The starting design was a 112-residue nanobody (VHH) with no reliably modelled position on its target, the transcription elongation factor 1 homolog from Microsporidia. All structures and outcomes here were inferred from structure predictions, not measured.

Target sequence: MGRKKVRRAKIKKPRTILPLEKRFACPKCNQDSVVQCKVIKHQSKGYAICTVCQAQFRCEANNLTNPIDIYSEWIDECNK

Starting nanobody: EVQLVESGGGLVQAGGSLRLSCVASGIISPDSPMAWYRQPPGNERDWVATIFDELPFYADSVKGRFTVSRDNAKNTLYLQMNSLEPEDTATYYCWDFDRNIWGQGTLVTVSS

Structure prediction before any mutation:
Amino acid sequence: MGRKKVRRAKIKKPRTILPLEKRFACPKCNQDSVVQCKVIKHQSKGYAICTVCQAQFRCEANNLTNPIDIYSEWIDECNK
Amino acid sequence: EVQLVESGGGLVQAGGSLRLSCVASGIISPDSPMAWYRQPPGNERDWVATIFDELPFYADSVKGRFTVSRDNAKNTLYLQMNSLEPEDTATYYCWDFDRNIWGQGTLVTVSS
């Protein structure tokens, strides 16, 4: 999943929703922009959840882990 | 063995506020994500909010109006609902990830 490279354009627009969070496609139900990922740094954990089908993934994380890294690990686990 | 019990639902006017509570009958891990879902009358259950430790996640339809929080000392999950709209009418359910258990729900009715 190499989607992170498509966003190099600067975005200057009014904000109706101001998320810093990236949303991803769910590897289980295949719906777009329904997976949220977050890092719990002080517990060294990453978490992902699909807000539609409730599929979930939990993994190890560190201070350098970003949400996209958690999603990538989930995709790798699904492809085993 | 561990049960989740929601409370705080009721009838409220549009624009009003309610605070829901979800109390666990036993110990829930502080590391376990907990969530609120809602089921509007005649519809499927929708995700509302999740909290991982101190990190909240929200559905777009409630972001900015609802706040999820957790008091681990009391084994209680909260949902503060402000600026309620008739479309928020639903049965609200509490859910714990590690045990995969649901509460029985509490009804929220928002009148015009």

Residues are numbered sequentially along each chain, not by an antibody scheme.

## Round 1: F57K

The replacement F57K, in the binder's CDR2, lowered predicted affinity. It exchanged an aromatic ring for a flexible, positively charged side chain, but neither design could be placed on the target with confidence, so no contact explained the drop. The starting design remained the running best.

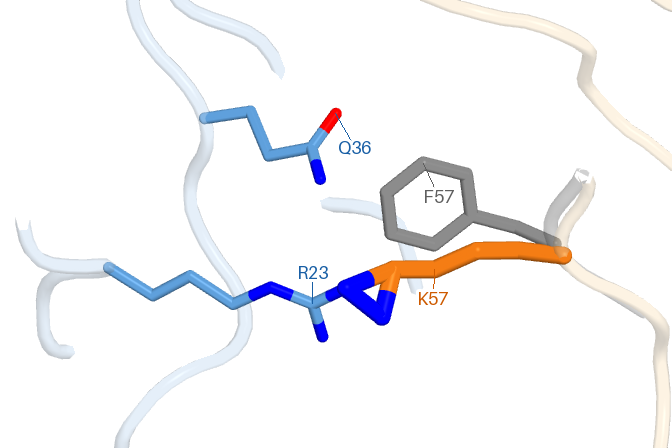
Binder F57K near target R23 and Q36, with the old binder laid onto the new pose, the old side chain in gray, the new one in orange and target residues in blue. These views use one predicted model apiece and draw its polar contacts as dashes; the description keeps to bonds found in a majority of the models.

## Round 2: L55Y

With L55Y, also in CDR2, predicted affinity was essentially unchanged. The binder's placement was as uncertain with tyrosine as with leucine, which left little to learn about the surroundings of this position. Leucine was retained.

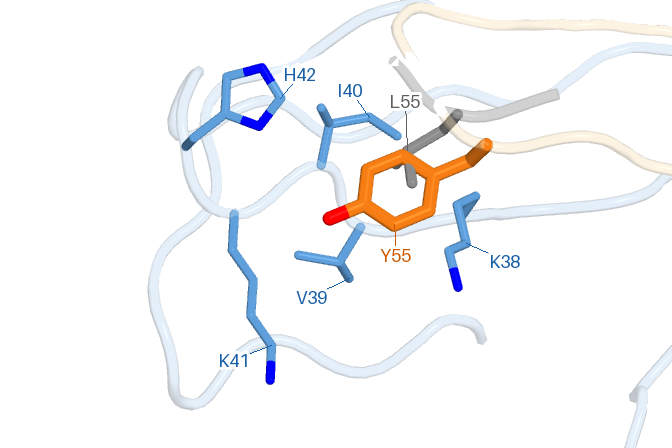
Binder L55Y with target K38, V39, I40, K41 and H42.

## Round 3: P33S

Predicted affinity was higher after P33S in CDR1. The binder now had a well-defined pose, in which its S33 formed a hydrogen bond with Q56 on a target strand. Proline constrains the backbone and has no hydrogen-bond donor, so serine may have helped through its hydroxyl, by relaxing the loop, or both. This design became the running best.

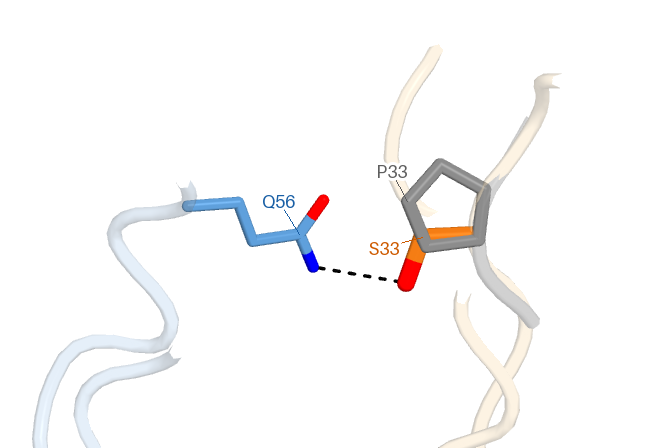
Binder P33S beside target Q56, with the old binder laid onto the new pose.

## Round 4: Y58N

Y58N in CDR2 made no appreciable difference to predicted affinity. Both tyrosine and asparagine formed a backbone hydrogen bond to target Q36. A main-chain contact can survive a change of side chain, which probably explained why the ring was dispensable. The running best kept Y58.

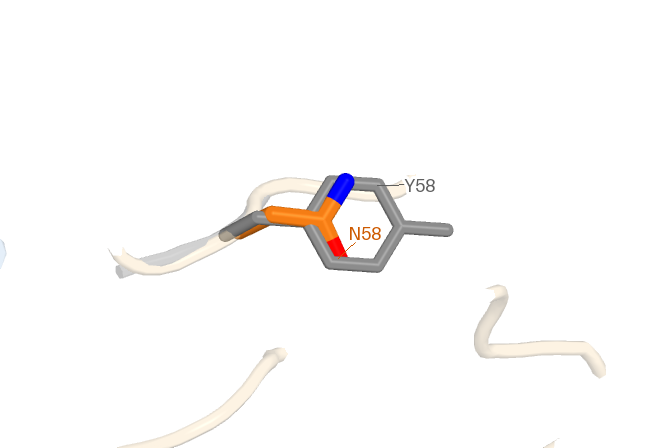
Binder Y58N, with no target residue close enough to be drawn.

## Round 5: F52Y and F57V

Together, the CDR2 replacements F52Y and F57V gave a lower predicted affinity. Binder F52 had rested against target Y47, Q56, F57 and R58, whereas Y52 met K45, Y47 and R58. Binder F57 had spanned target Q36, K38 and I49, and the smaller valine reached only I49.

The binder also shifted. Its D31 and D53 gained salt bridges to target K45, and its S33 a hydrogen bond to target R58. However, binder T50 lost its hydrogen bond to target Q54, and binder D53 lost both its hydrogen bond and its packing with target Y47. The new polar contacts apparently did not make up for the losses, though this round could not separate the two replacements. Neither was kept.

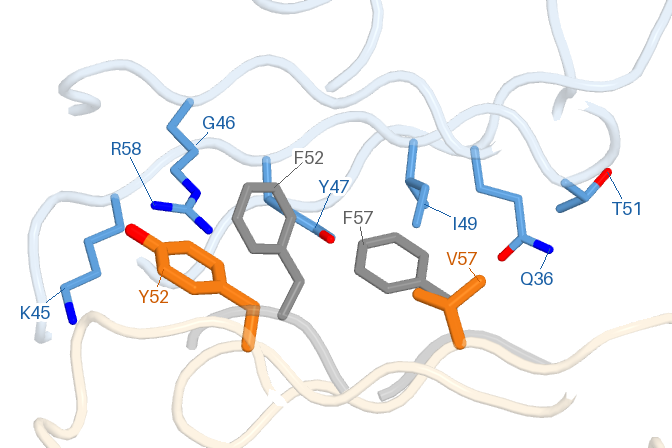
Binder F52Y and F57V among target Q36, K45, G46, Y47, I49, T51 and R58.

## Round 6: F57V

On its own, F57V left predicted affinity far lower than that of the running best. Without the phenyl ring lying across target Q36, K38 and I49, the binder no longer had a dependable pose. Short, branched valine probably could not cover that stretch of strand surface. The milder drop in round 5 suggested that F52Y had partly compensated by supporting a shifted arrangement. Binder F57 stayed.

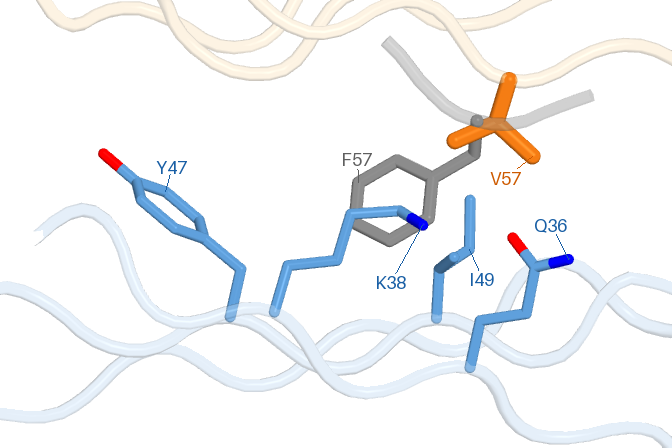
Binder F57V with target Q36, K38, Y47 and I49.

## Round 7: L55M

The CDR2 replacement L55M raised predicted affinity. Methionine touched the same target residues as leucine, namely K38, I40 and Y47, so the contacts alone did not explain the gain. Its longer, unbranched side chain may have fitted more closely among the isoleucine, the tyrosine ring and the hydrocarbon part of the lysine. L55M joined P33S in the running best.

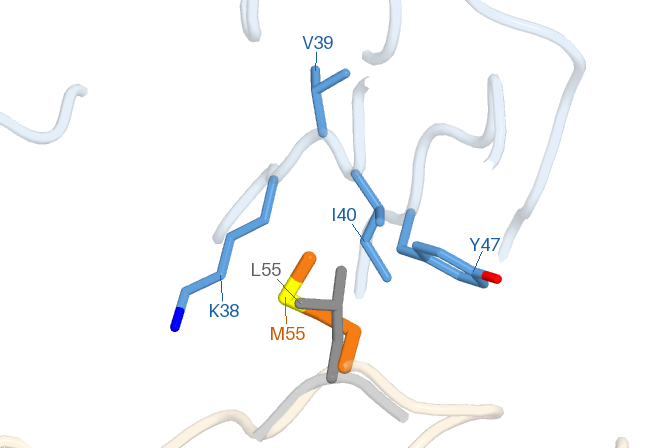
Binder L55M beside target K38, V39, I40 and Y47.

## Round 8: F52W and P56I

Predicted affinity fell when F52W and P56I were combined in CDR2. Tryptophan kept the phenylalanine's contacts with target Y47, Q56, F57 and R58, and isoleucine kept the proline's backbone hydrogen bond to target K38. Binder M55 even gained a contact with target V39. Nothing in these contacts accounted for the decline or showed which replacement caused it, and the pair was dropped.

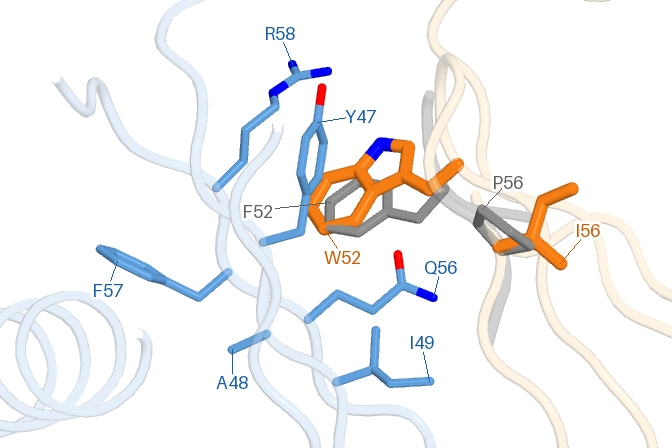
Binder F52W and P56I with target Y47, A48, I49, Q56, F57 and R58.

## Round 9: F52W

F52W alone also lowered predicted affinity. The indole again lay against target Y47, Q56, F57 and R58, adding bulk without reaching a new partner. This patch seemed to suit the size and shape of a plain phenyl ring better, and F52W was enough to account for the result of round 8. The running best retained F52.

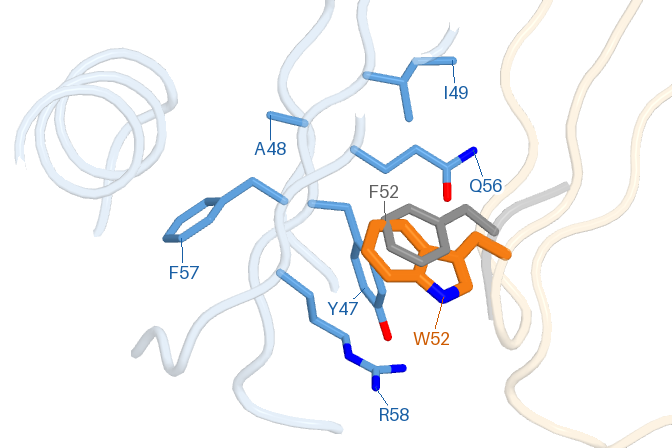
Binder F52W against target Y47, A48, I49, Q56, F57 and R58.

## Round 10: D53S

After D53S in CDR2, predicted affinity stayed about level. Aspartate had formed a salt bridge with target R58 and had both hydrogen-bonded to and leaned on target Y47. Serine kept only the packing. Elsewhere, binder F52 gained contact with target I49 and binder E54 with target I40, while binder K63 lost its salt bridge to target E21.

Either the new packing offset the losses, or the aspartate's polar contacts were worth little, as often happens where water competes for them. The replacement was not carried forward.

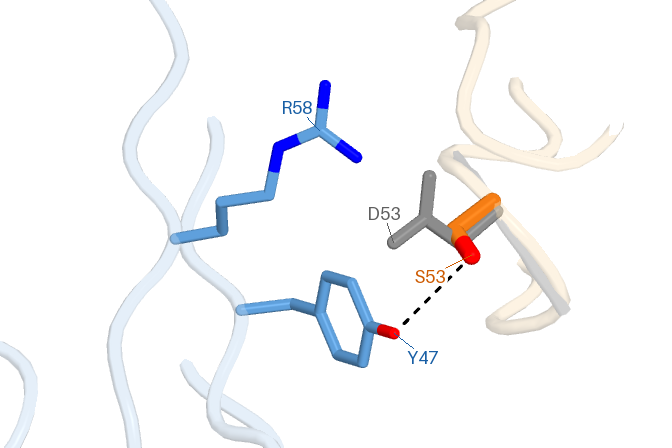
Binder D53S near target Y47 and R58.

## Round 11: F57V

F57V, now made in the design carrying M55, sent predicted affinity far lower. In this background the binder's F57 had covered target Q36, K38, Y47 and I49, and with valine the placement again became uncertain. The gain at position 55 had evidently not relieved the dependence on this ring, and the running best was unchanged.

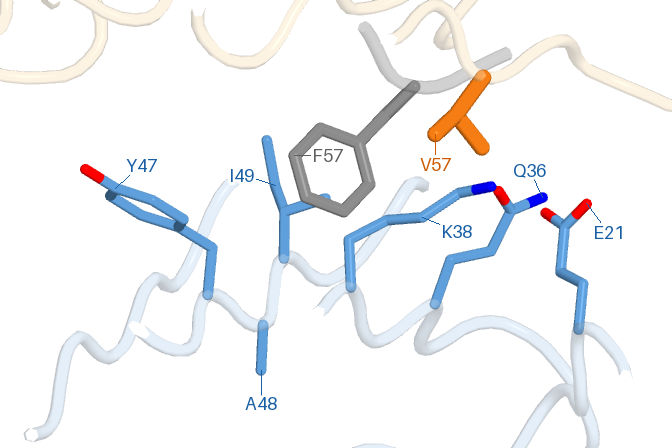
Binder F57V with target E21, Q36, K38, Y47, A48 and I49.

## Round 12: P56I

By itself, P56I left predicted affinity much as it was. The backbone hydrogen bond to target K38 persisted. Salt bridges appeared from binder D31 to target R58 and from binder D53 to target K45, and binder F57 reached target A48, all without a net benefit. Like position 58, binder position 56 seemed to act mainly through its backbone, which further pointed to F52W as the liability in round 8. Proline was kept.

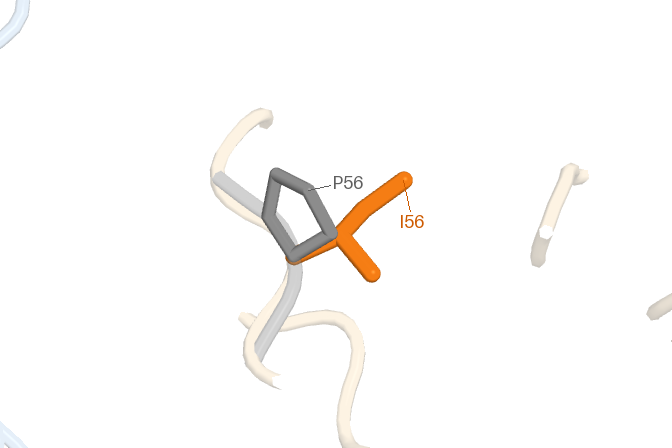
Binder P56I, with no target residue near enough to be shown.

## Round 13: D53F and P56A

Pairing D53F with P56A in CDR2 produced a much lower predicted affinity. F53 gave up the aspartate's contacts with target Y47 and R58 and lay against Q43 and K45 instead, while A56 preserved the backbone hydrogen bond to target K38. Binder F52 lost contact with target Q56 and F57, and binder T50 lost its hydrogen bond to target Q54.

In exchange, binder S33 hydrogen-bonded to target Y47, and binder E54 and M55 touched target I40 and V39, respectively. A large ring at position 53 may have unseated its neighbour F52, but an effect of P56A could not be excluded. Both were discarded.

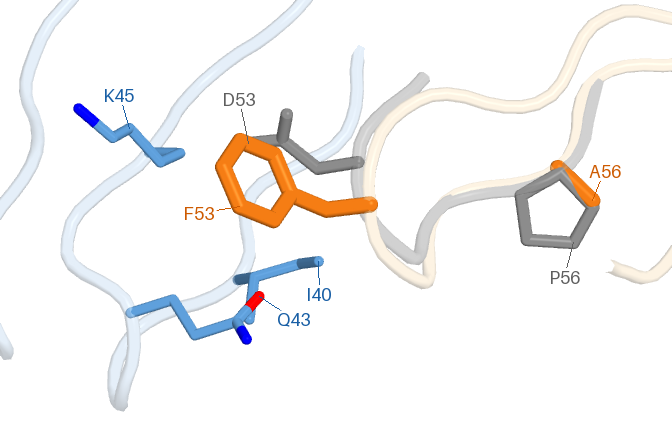
Binder D53F and P56A with target I40, Q43 and K45, the old binder laid onto the new pose.

## Round 14: S33Y and M55Y

Predicted affinity dropped steeply with S33Y in CDR1 and M55Y in CDR2. Serine had hydrogen-bonded to target Q56, and methionine had nestled among target K38, I40 and Y47, but the variant could not be positioned reliably. Crowding at either site was plausible. The neutral result for tyrosine in round 2 did not clear position 55, because that design had no settled pose to lose. Neither replacement was adopted.

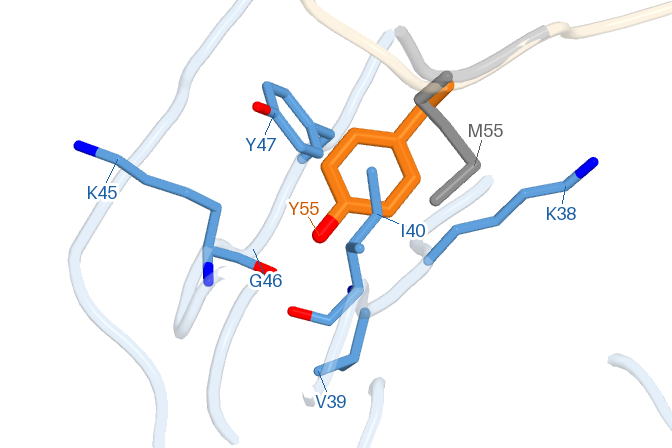
Binder M55Y near target K38, V39, I40, K45, G46 and Y47, with the variant laid onto the earlier design's pose.

## Round 15: D53V and F97R

With D53V in CDR2 and F97R in CDR3, predicted affinity was far higher. Valine traded the aspartate's hydrogen bond and salt bridge for nonpolar contact with the same target residues, Y47 and R58. Arginine maintained the phenylalanine's packing against target Q54 and Q56 and added a hydrogen bond to the backbone of Q54. Binder D31 now lay against target R58 and formed a salt bridge with it, and binder F52 reached target I49.

Arginine, with its long stem and hydrogen-bonding tip, plausibly suited the two glutamines, while D31 may have taken over the charge pairing left by D53. Neither replacement was tested alone, so the credit belonged to the pair. Both entered the running best.

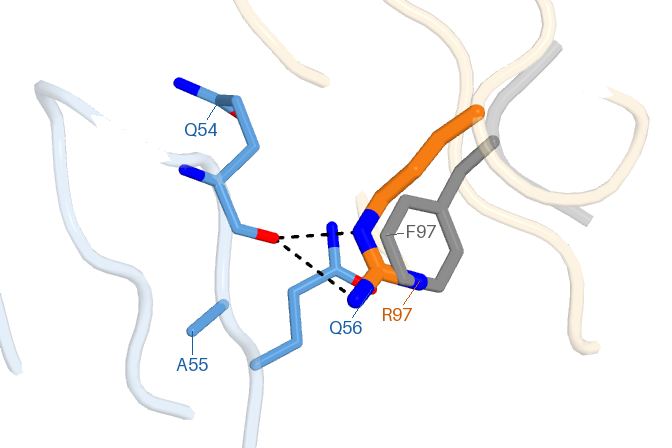
Binder F97R beside target Q54, A55 and Q56.

## Round 16: S33K

S33K in CDR1 made predicted affinity much lower. Lysine lost the serine's hydrogen bond to target Q56, although it touched Q54 and Q56 and hydrogen-bonded to both the side chain and the backbone of Q54. These added contacts did not explain so large a loss. One possibility was that a long, positive side chain crowded or repelled binder R97, which used the same glutamines. S33 was retained.

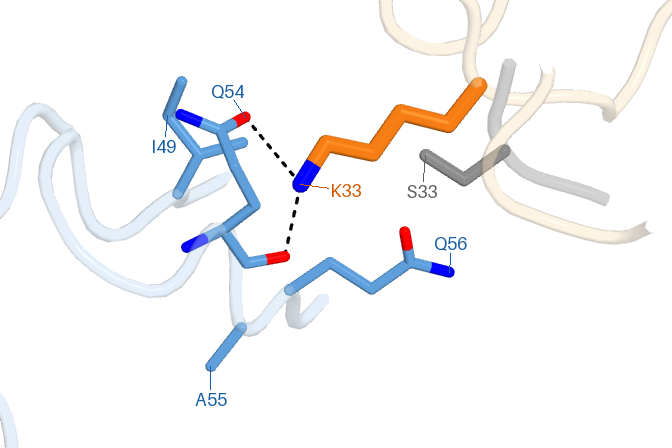
Binder S33K with target I49, Q54, A55 and Q56.

## The resulting design

The best design overall came from round 15 and carried P33S, D53V, L55M and F97R. Its predicted affinity was far higher than that of the starting nanobody, and its interface was modelled with confidence.

Final nanobody: EVQLVESGGGLVQAGGSLRLSCVASGIISPDSSMAWYRQPPGNERDWVATIFVEMPFYADSVKGRFTVSRDNAKNTLYLQMNSLEPEDTATYYCWDRDRNIWGQGTLVTVSS

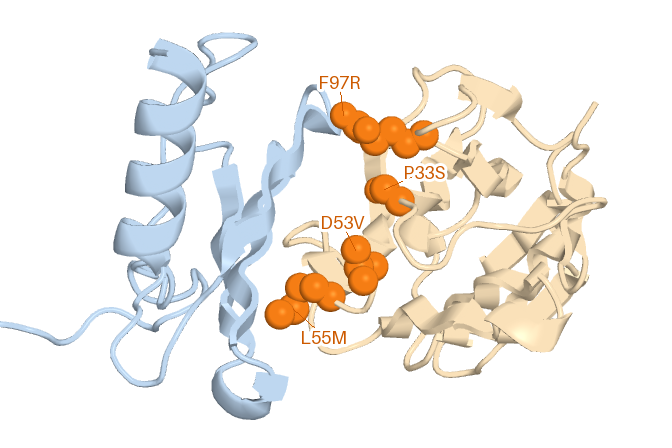
The whole final complex, with the target in pale blue, the binder in pale orange and the side chains that differ from the start as orange spheres.

## What this target wants

The predictions favored a binder that laid CDR2 across the target's strands, with phenylalanine at positions 52 and 57. In the best design, binder F57 covered target Q36, K38, Y47, A48 and I49, while binder F52 covered target Y47, I49, Q56, F57 and R58. Flexible, hydrophobic methionine was preferred to leucine at binder position 55. Binder positions 56 and 58 supplied backbone hydrogen bonds and tolerated isoleucine and asparagine, respectively.

Facing target Q54 and Q56, the predictions favored a small, polar serine at binder position 33, along with arginine at 97 when paired with a compact valine at 53. Position 53 did not need a negative charge. Binder W47, T50 and W95 also met target Q54, and binder D60 and K63 formed salt bridges with target R23 and E21, but these positions were never varied.

The changes to avoid in the binder were loss of the ring at 57, tryptophan at 52 and lysine at 33. Phenylalanine at 53 and tyrosine at 33 or 55 were also suspect, although they lowered predicted affinity only in paired replacements. Extra hydrogen bonds and salt bridges did not by themselves raise predicted affinity, and the favored designs kept both CDR2 phenyl rings seated on the target.